# Editing a minibinder against a Balneolales nucleotidyltransferase domain-containing protein

The target, a nucleotidyltransferase domain-containing protein from Balneolales: MNIANLKTSKLEQACKEFQVKKLYVFGSAVRGAMSDKSDLDFLVEFDRKGYQGAFEQYMGFKQRLEEIYQRPVDLVTIKKIRNPIFQKEVDSSKTLIYAA

The starting binder, 93 residues long: SKKLAKFVSAAARENFDAILELFEKRGFLVPKRIQRLFSRLQKASGNRKEVKKVLKEIKRVVIKAAKKYGISSKDPELKKIVKNLDKNIKELN

Here is the predicted structure of the unmutated complex.
């Protein structure tokens, strides 16, 4: 999958609507292949100020990404990451695709 | 019914926010199965039996994931989540 193909006007509109500050793609889909087989893995930082709730923001955005990309999406919110195995995986493949 | 849908929306919000905080502040992913169960919960909002079934499954999977991640069964945040889920399940009786 080419990362540039993920950066669409639909993505920008969704990020603005759901108050996304930063969005990264990571994981095997980014490293391995231009394949439709894998779930897309996203790491998101939300601006929660003024949004009606974390569930609506998180699940709403996740569902919108699944609509845009027509495949399952795994969405992880950015907070302080303390799991070193997960941190290493994210750091090794994390690529910024949206910033407010 | 609209009452069930409002109950489901409130229960999903409370429990998801707490589960998200439990795992992500510790640097753990919210497991995909938990995310899928919350999606299933929203889709089940017109079916009381399915809502109850999904809430029970969320409880079971959260406990299992917390144990896998090394979170104590006595952790006050985990206990509060379990208590809230049990309350929501009882309200459907």
């Amino acid at each position: 999958m080419n990362i540039a193909n993920l950066k669409t006007s639909k993505l920008e509109q969704a990020c603005k609507e759901f108050q996304v500050k930063k969005l990264y793609v990571f994981g095997s889909a980014v490293r391995g292949a231009m394949s439709d087989k894998s779930d897309l893995d996203f790491l998101v930082e939300f601006d929660r100020k003024g949004y009606q709730g974390a569930f609506e923001q998180y699940m709403g955005f996740k569902q919108r990404l699944e609509e845009i990309y027509q495949r399952p999406v795994d969405l992880v919110t950015i907070k302080k990451i303390r799991n070193p195995i997960f941190q290493k995986e994210v750091d090794s493949s994390k690529t910024l695709i949206y910033a407010a | 019914s609209k009452k069930l849908a409002k109950f489901v929306s409130a229960a999903a919000r409370e429990n998801f926010d707490a589960i998200l905080e439990l795992f992500e502040k510790r640097g753990f992913l919210v497991p995909k199965r938990i995310q899928r169960l919350f999606s299933r919960l929203q889709k089940a909002s017109g079916n009381r039996k399915e809502v109850k079934k999904v809430l029970k499954e969320i409880k079971r999977v959260v406990i299992k994931a917390a144990k896998k991640y090394g979170i104590s069964s006595k952790d006050p945040e985990l206990k509060k989540i379990v208590k809230n889920l049990d309350k929501n399940i009882k309200e459907l009786n």

At the site, the binder's first two helices and their connecting loop met a target helix bearing Phe55, Tyr58 and Met59, and a strand running from Asp74 to Thr77. Every structure we will see came from a model, and every effect on binding was computed from those structures rather than measured.

## F16A

We began with the binder's Phe16, which lay against the target's Phe55, Tyr58 and Met59. With alanine there, predicted binding was weaker, and the mutant could not be placed reliably. A methyl group probably left too much of that hydrophobic patch uncovered.

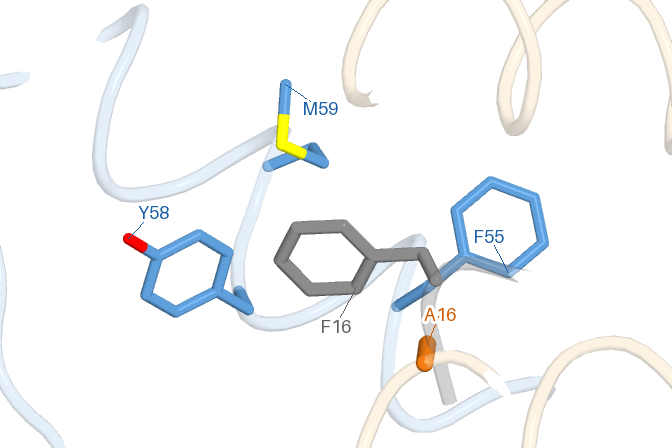
F16A beside target Phe55, Tyr58 and Met59, with the old side chain gray, the new one orange and target residues blue. Each close-up shows one of several predicted models, with close polar atoms joined by dashes; the discussion ignores those that don't recur across predictions.

## E24L and Q35I

The binder's Glu24 hydrogen-bonded to target Thr77, while its Gln35 bonded to target Tyr58 and touched Lys62. This mutant underperformed in silico, with no dependable binding position. Neither new side chain could hydrogen-bond, but we could not separate their effects.

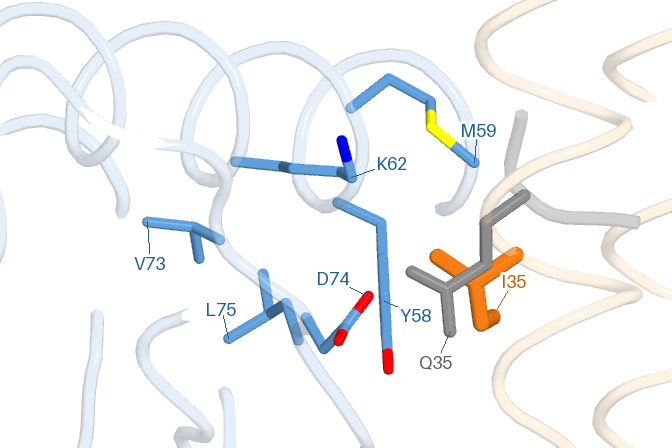
Q35I near target Tyr58, Lys62 and Asp74.

## E21G

Glu21, in the binder's first helix, had no lasting contact with the target. The mutant was predicted to bind more tightly and became the working design. Glycine made no steady contact either, but binder Phe16 and Asp17 reached target Ala54, and binder Phe28 met target Arg82. The benefit seemed indirect, perhaps a small adjustment of the helix.

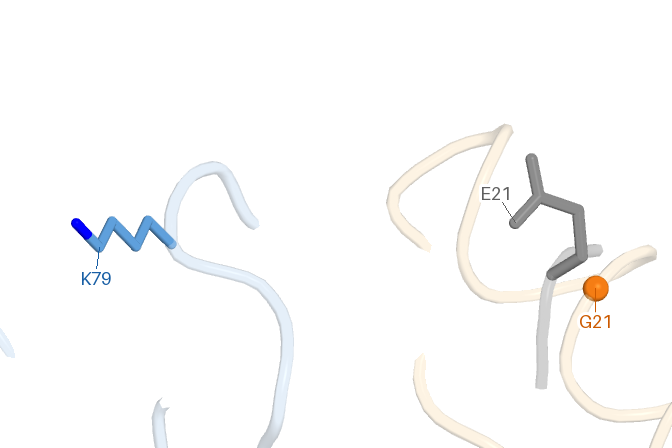
E21G near target Lys79.

## K32Y

Lys32, on the binder's second helix, formed salt bridges with the target's Asp39 and Asp74. Predicted binding was weaker with tyrosine. The ring settled against target Val76 and Phe86, and the binder shifted, its Phe16 losing target Met59. Hydrophobic contact apparently could not replace a positive charge beside those aspartates.

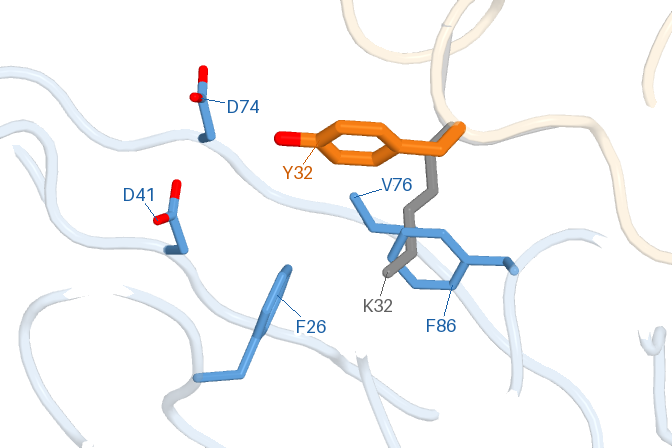
K32Y among target Asp41, Asp74, Val76 and Phe86, with the old binder laid onto the new pose.

## F28Q and F38L

In the binder's loop, Phe28 rested on target Arg82; in its second helix, Phe38 touched target Phe55. The mutant was predicted to bind far more weakly, and its placement was uncertain. Losing either ring might have cost interface contact or support for the binder's own fold.

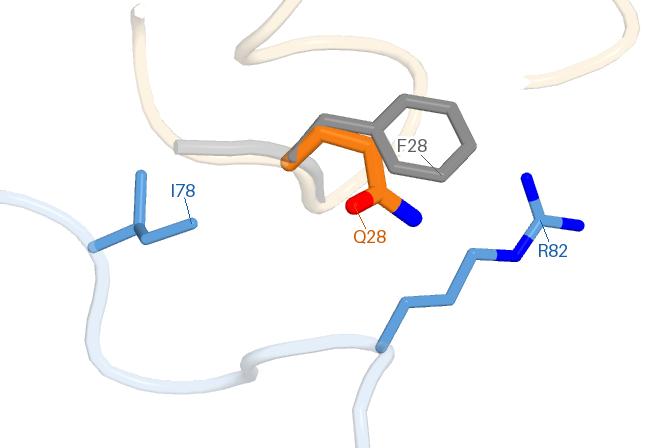
F28Q near target Ile78 and Arg82, with the mutant laid onto the earlier pose.

## A12F, R13F and G27I

The binder's Ala12 touched target Phe55, its Arg13 paired with target Glu56, and its Gly27 shared a backbone hydrogen bond with target Arg82. This mutant underperformed badly in silico and found no convincing position. Crowding, a lost salt bridge or a strained loop could each have contributed.

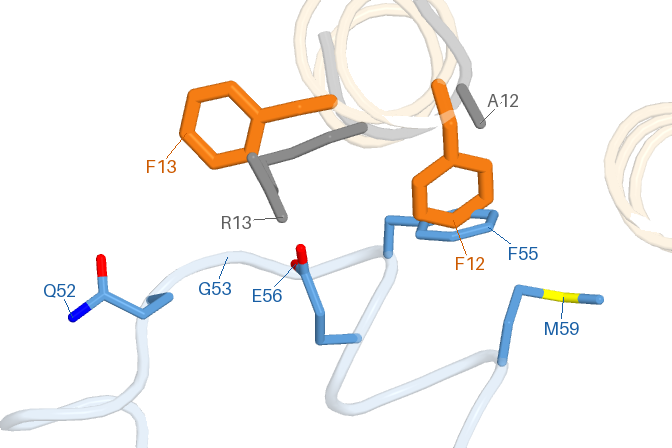
R13F and A12F near target Phe55, Glu56 and Met59, with the mutant laid onto the earlier pose.

## R13M and E24Q

Here the edits fell on binder Arg13, the partner of target Glu56, and binder Glu24, which bonded to target Thr77 and touched Ile78. Predicted binding was weaker, and the binder sat differently. Its Met13 touched target Ala54, while its Gln24 bonded to target Tyr58 and the backbone of Leu75 and Thr77. Either lost charge may have helped set the original orientation.

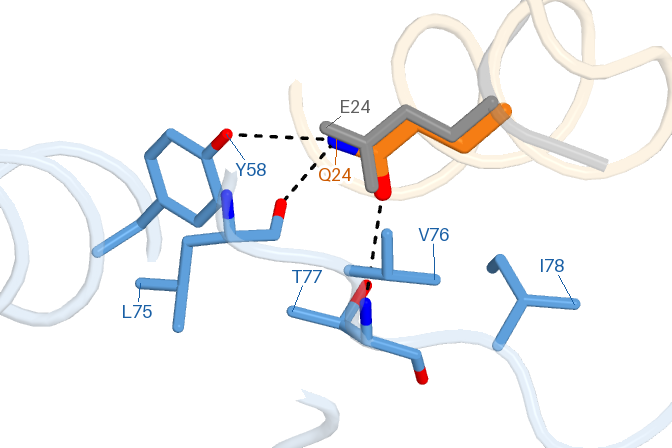
E24Q beside target Tyr58, Leu75 and Thr77, with the old binder laid onto the new pose.

## F16N, F38H and S39T

Binder Phe16 covered the target's Ala54, Phe55, Tyr58 and Met59, binder Phe38 adjoined that Phe55, and binder Ser39 grazed target Met59 and Gln63. The mutant was predicted to bind much more weakly, with no trustworthy arrangement. Polar groups on a hydrophobic patch were a plausible cause, though no edit could be singled out.

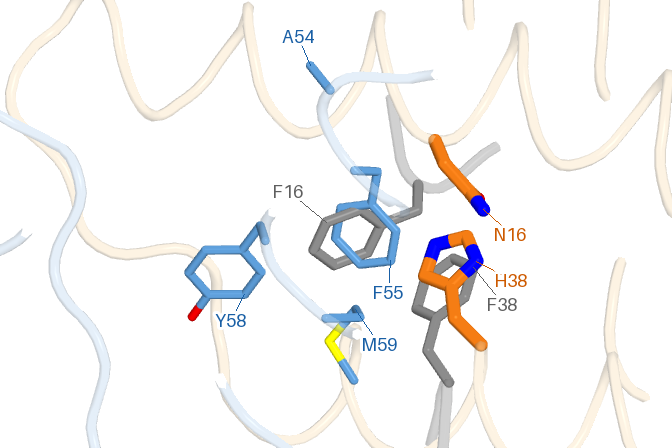
F16N and F38H beside target Ala54, Phe55, Tyr58 and Met59.

## E24D

This edit shortened binder Glu24, which lay by target Ile78 and bonded to Thr77. The mutant underperformed in silico. Aspartate kept the Thr77 bond and even formed a salt bridge with target Lys79, so the contacts did not explain the loss. Glutamate's extra reach may have mattered.

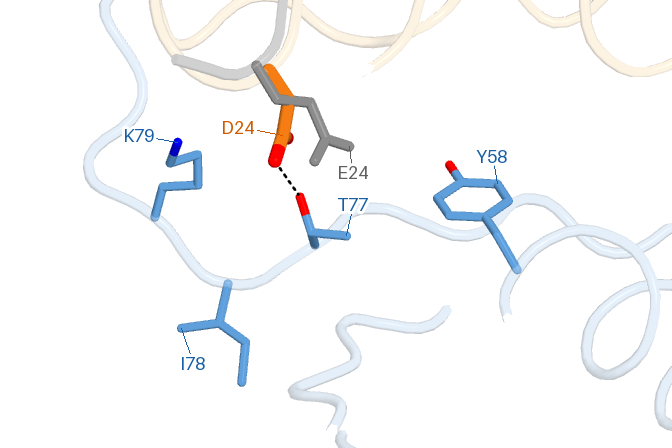
E24D near target Thr77, Ile78 and Lys79.

## L29M and Q35F

The binder's loop residue Leu29 touched target Val76, Ile78 and Phe86, and its Gln35 hydrogen-bonded to target Tyr58. Predicted binding was stronger, making this the working design.

Binder Met29 reached target Val76 and Val90, while binder Phe35 spread over target Tyr58, Val76 and Thr77. The binder shifted, gaining salt bridges from Lys32 to target Asp41 and from Arg36 to target Asp74, though its first helix lost some contacts. A better fit along the strand probably helped, with the credit belonging to the pair.

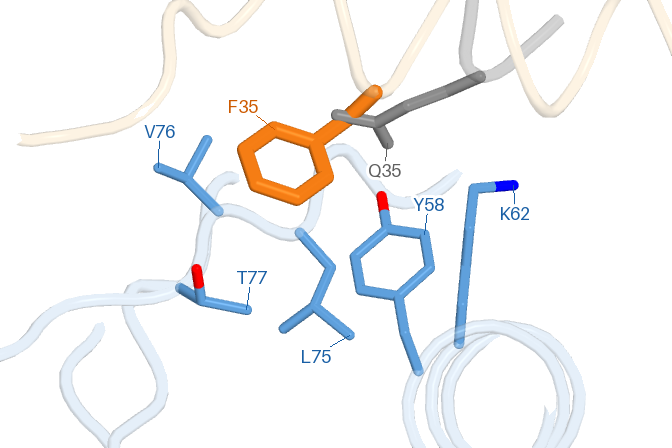
Q35F beside target Tyr58, Val76 and Thr77.

## G27W, M29I and Q42V

Binder Gly27 bonded to the backbone of target Arg82, binder Met29 touched target Val76 and Val90, and binder Gln42 lay on target Phe55. Predicted binding was essentially unchanged, so the working design stayed. The tryptophan leaned on target Lys79 and Arg82, the isoleucine met Phe86, and the valine kept Phe55. Gains and losses may have cancelled.

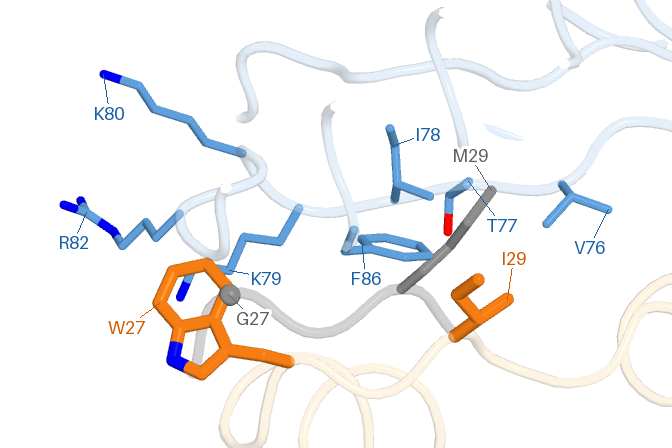
M29I and G27W near target Val76, Lys79, Arg82 and Phe86.

## S9K, D17V and Q42M

The binder's Ser9 had no regular partner, its Asp17 only brushed target Ala54 and Phe55, and its Gln42 touched that Phe55. This mutant outperformed the working design in silico and replaced it.

Binder Lys9 made no steady contact, but Met42 spanned target Phe55 and Met59. Binder Val17, Leu20 and Glu24 all engaged target Tyr51, while binder Phe38 lost target Phe55. Recruiting the tyrosine and extending the hydrophobic cover were both plausible reasons.

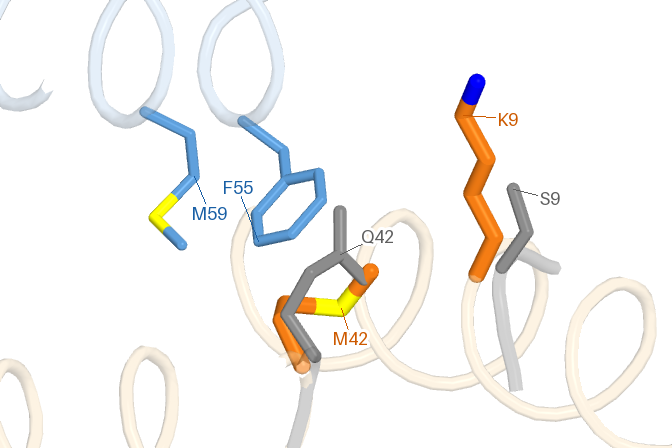
Q42M and S9K, with target Phe55 and Met59.

## F35Y, R36K and M42K

On the binder's second helix, Phe35 covered target Tyr58, Val76 and Thr77, Arg36 paired with target Asp74, and Met42 touched target Phe55 and Met59. The mutant was predicted to bind more weakly. The tyrosine kept the ring's contacts and added hydrogen bonds to Thr77, and binder Lys36 kept the salt bridge. Binder Lys42, however, only skimmed target Met59 and Gln63, making lost hydrophobic cover a likely but unisolated cause.

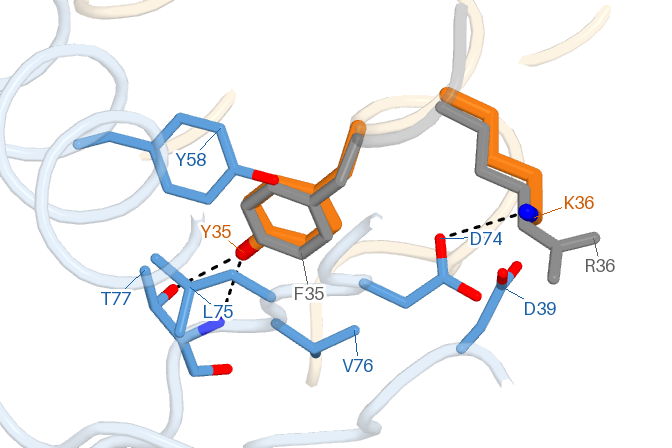
F35Y and R36K near target Tyr58, Asp74 and Thr77.

## V17N and S39D

Binder Val17 rested on target Tyr51, and binder Ser39 grazed target Met59 and Lys62. The mutant performed about equally in silico and was not kept. The asparagine stayed against Tyr51 and bonded to the target backbone at Tyr51 and Phe55. The aspartate paired with Lys62, but binder Met42 lost target Met59, possibly offsetting that gain.

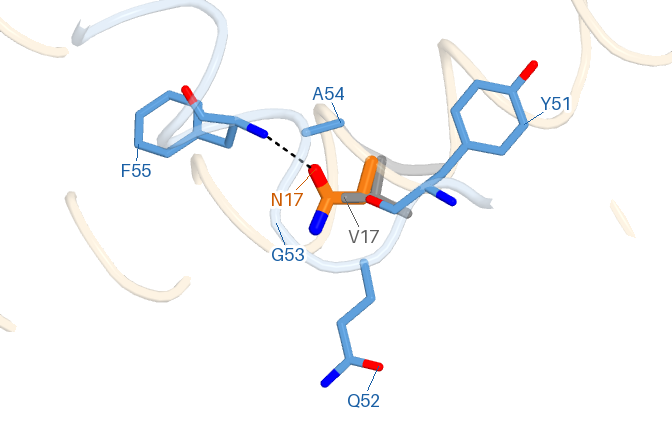
V17N beside target Tyr51, Ala54 and Phe55.

## V17N and K25S

The binder's Val17 and Lys25 both touched target Tyr51. Predicted binding held about level, leaving the working design in place. Asparagine made the same backbone bonds, serine hardly reached the tyrosine, and binder Glu24 lost its hydrogen bond to it. Those last contacts seemed dispensable in this setting.

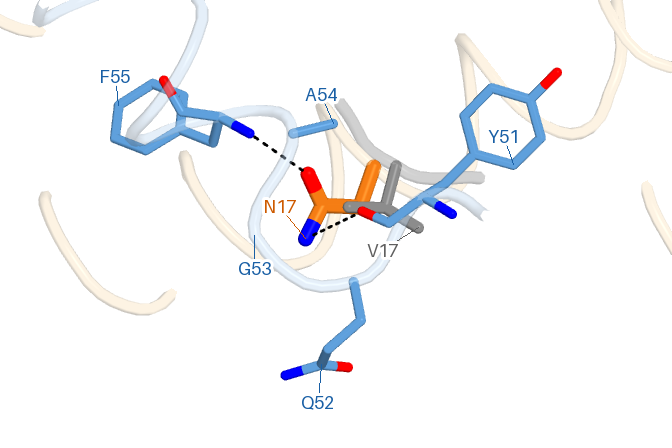
V17N near target Tyr51, Gly53 and Phe55.

## F16V

Binder Phe16 now lay across target Ala54, Phe55 and Tyr58. With valine, predicted binding was far weaker. The smaller side chain reached only Phe55, and binder Met42 lost target Met59. As with alanine, the likely lesson was that hydrophobicity needed the ring's size and shape behind it.

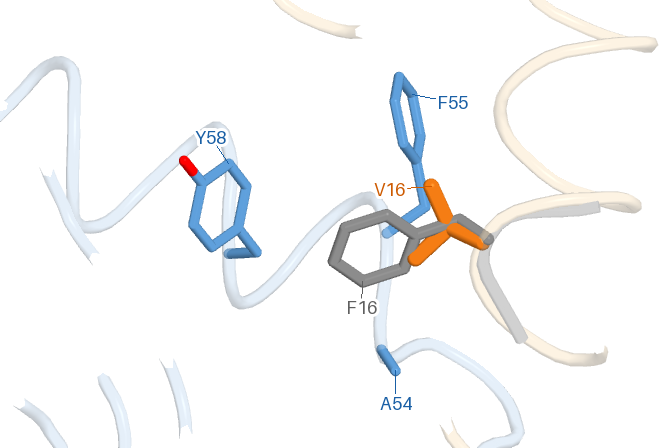
F16V beside target Ala54, Phe55 and Tyr58.

## V17N

Binder Val17, the neighbor of target Tyr51, was next changed alone. The mutant was predicted to bind about as tightly, and valine was retained. Asparagine again touched Tyr51 and bonded to the target backbone, perhaps just repaying the cost of shedding water. This also suggested that S39D and K25S had added little either way.

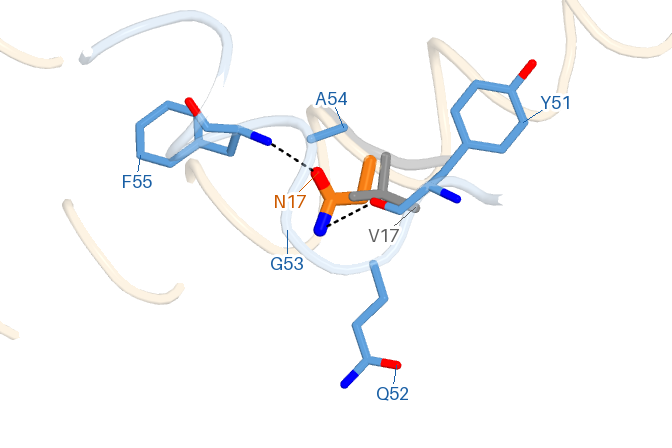
V17N with target Tyr51, Gln52 and Phe55.

## E24Q, F28I and R36M

Binder Glu24 paired with target Arg48, bonded to Tyr51 and Thr77, and touched Lys79. Binder Phe28 lay on target Asn83, and binder Arg36 paired with target Asp74. The mutant underperformed by a wide margin in silico.

The glutamine again bonded to target Tyr58, Leu75 and Thr77, while the isoleucine and methionine held no steady contacts. The binder shifted, its Ala12 and Arg13 leaving target Phe55. The lost salt bridges and ring may together have loosened its hold.

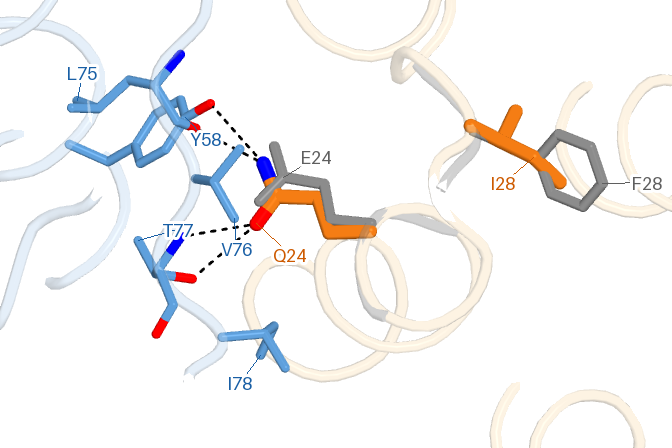
E24Q near target Tyr58, Leu75 and Thr77, with the old binder laid onto the new pose.

## F16L, V17F and L20I

The binder's Phe16 covered target Ala54, Phe55 and Tyr58, while its Val17 and Leu20 touched target Tyr51. Predicted binding was much weaker. Binder Leu16 kept Phe55 and Tyr58, binder Phe17 reached those and target Arg48 and Ala54, and binder Ile20 merely brushed target Thr77. Binder Glu24 lost its bonds to target Arg48 and Tyr51, so the relocated ring may have disrupted that network.

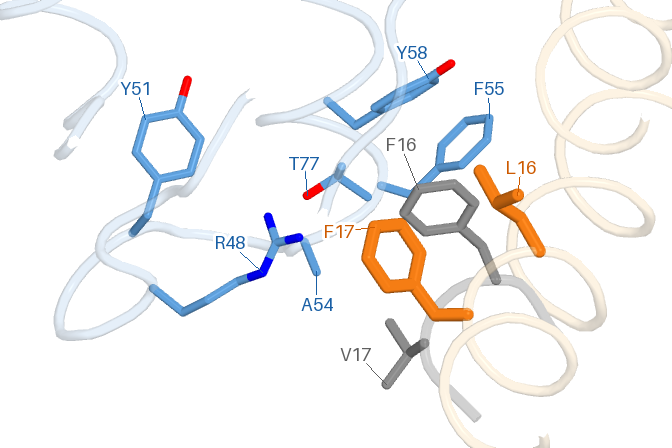
V17F and F16L among target Arg48, Tyr51, Phe55 and Tyr58.

## The resulting design

The best design overall carried S9K, D17V, E21G, L29M, Q35F and Q42M. It was predicted to bind far more tightly than the starting binder, with a confidently modelled interface.

Its sequence: SKKLAKFVKAAARENFVAILGLFEKRGFMVPKRIFRLFSRLMKASGNRKEVKKVLKEIKRVVIKAAKKYGISSKDPELKKIVKNLDKNIKELN

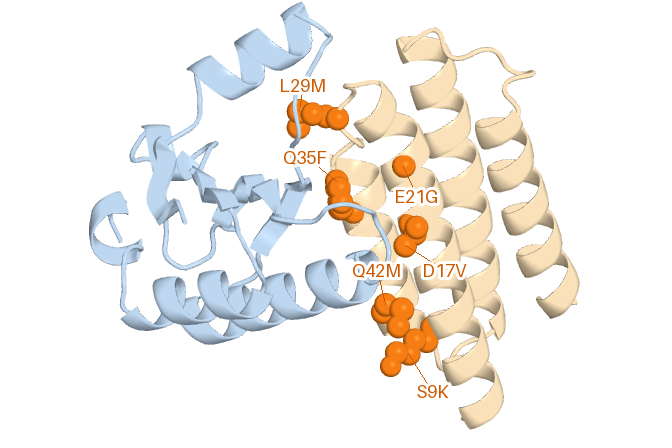
The final complex, with the target pale blue, the binder pale orange and side chains that differ from the start as orange spheres.

## What this target wanted

The predictions favored hydrophobic cover over the target's Phe55, Tyr58, Met59 and Val76. Phenylalanine at binder position 16 had the clearest support, since every mutant replacing it did worse. Phe35, Met29 and Met42 extended the binder's cover, though each arrived with other edits. Binder position 17, beside target Tyr51, accepted valine or asparagine, and glycine was preferred to glutamate at 21, apparently indirectly.

Around that core, the predictions favored binder Glu24 near target Arg48 and Thr77, where even aspartate fell short, and binder Lys32 facing the target's aspartates. Combined edits gave more tentative support to binder Arg13 opposite target Glu56, a positive charge at binder position 36 opposite target Asp74, and binder Phe28 in the loop.

The changes to avoid, by these predictions, were shrinking the ring at binder position 16, removing the complementary charges, and probably placing lysine at 42. Extra hydrogen bonds or salt bridges did not by themselves make predicted binding stronger.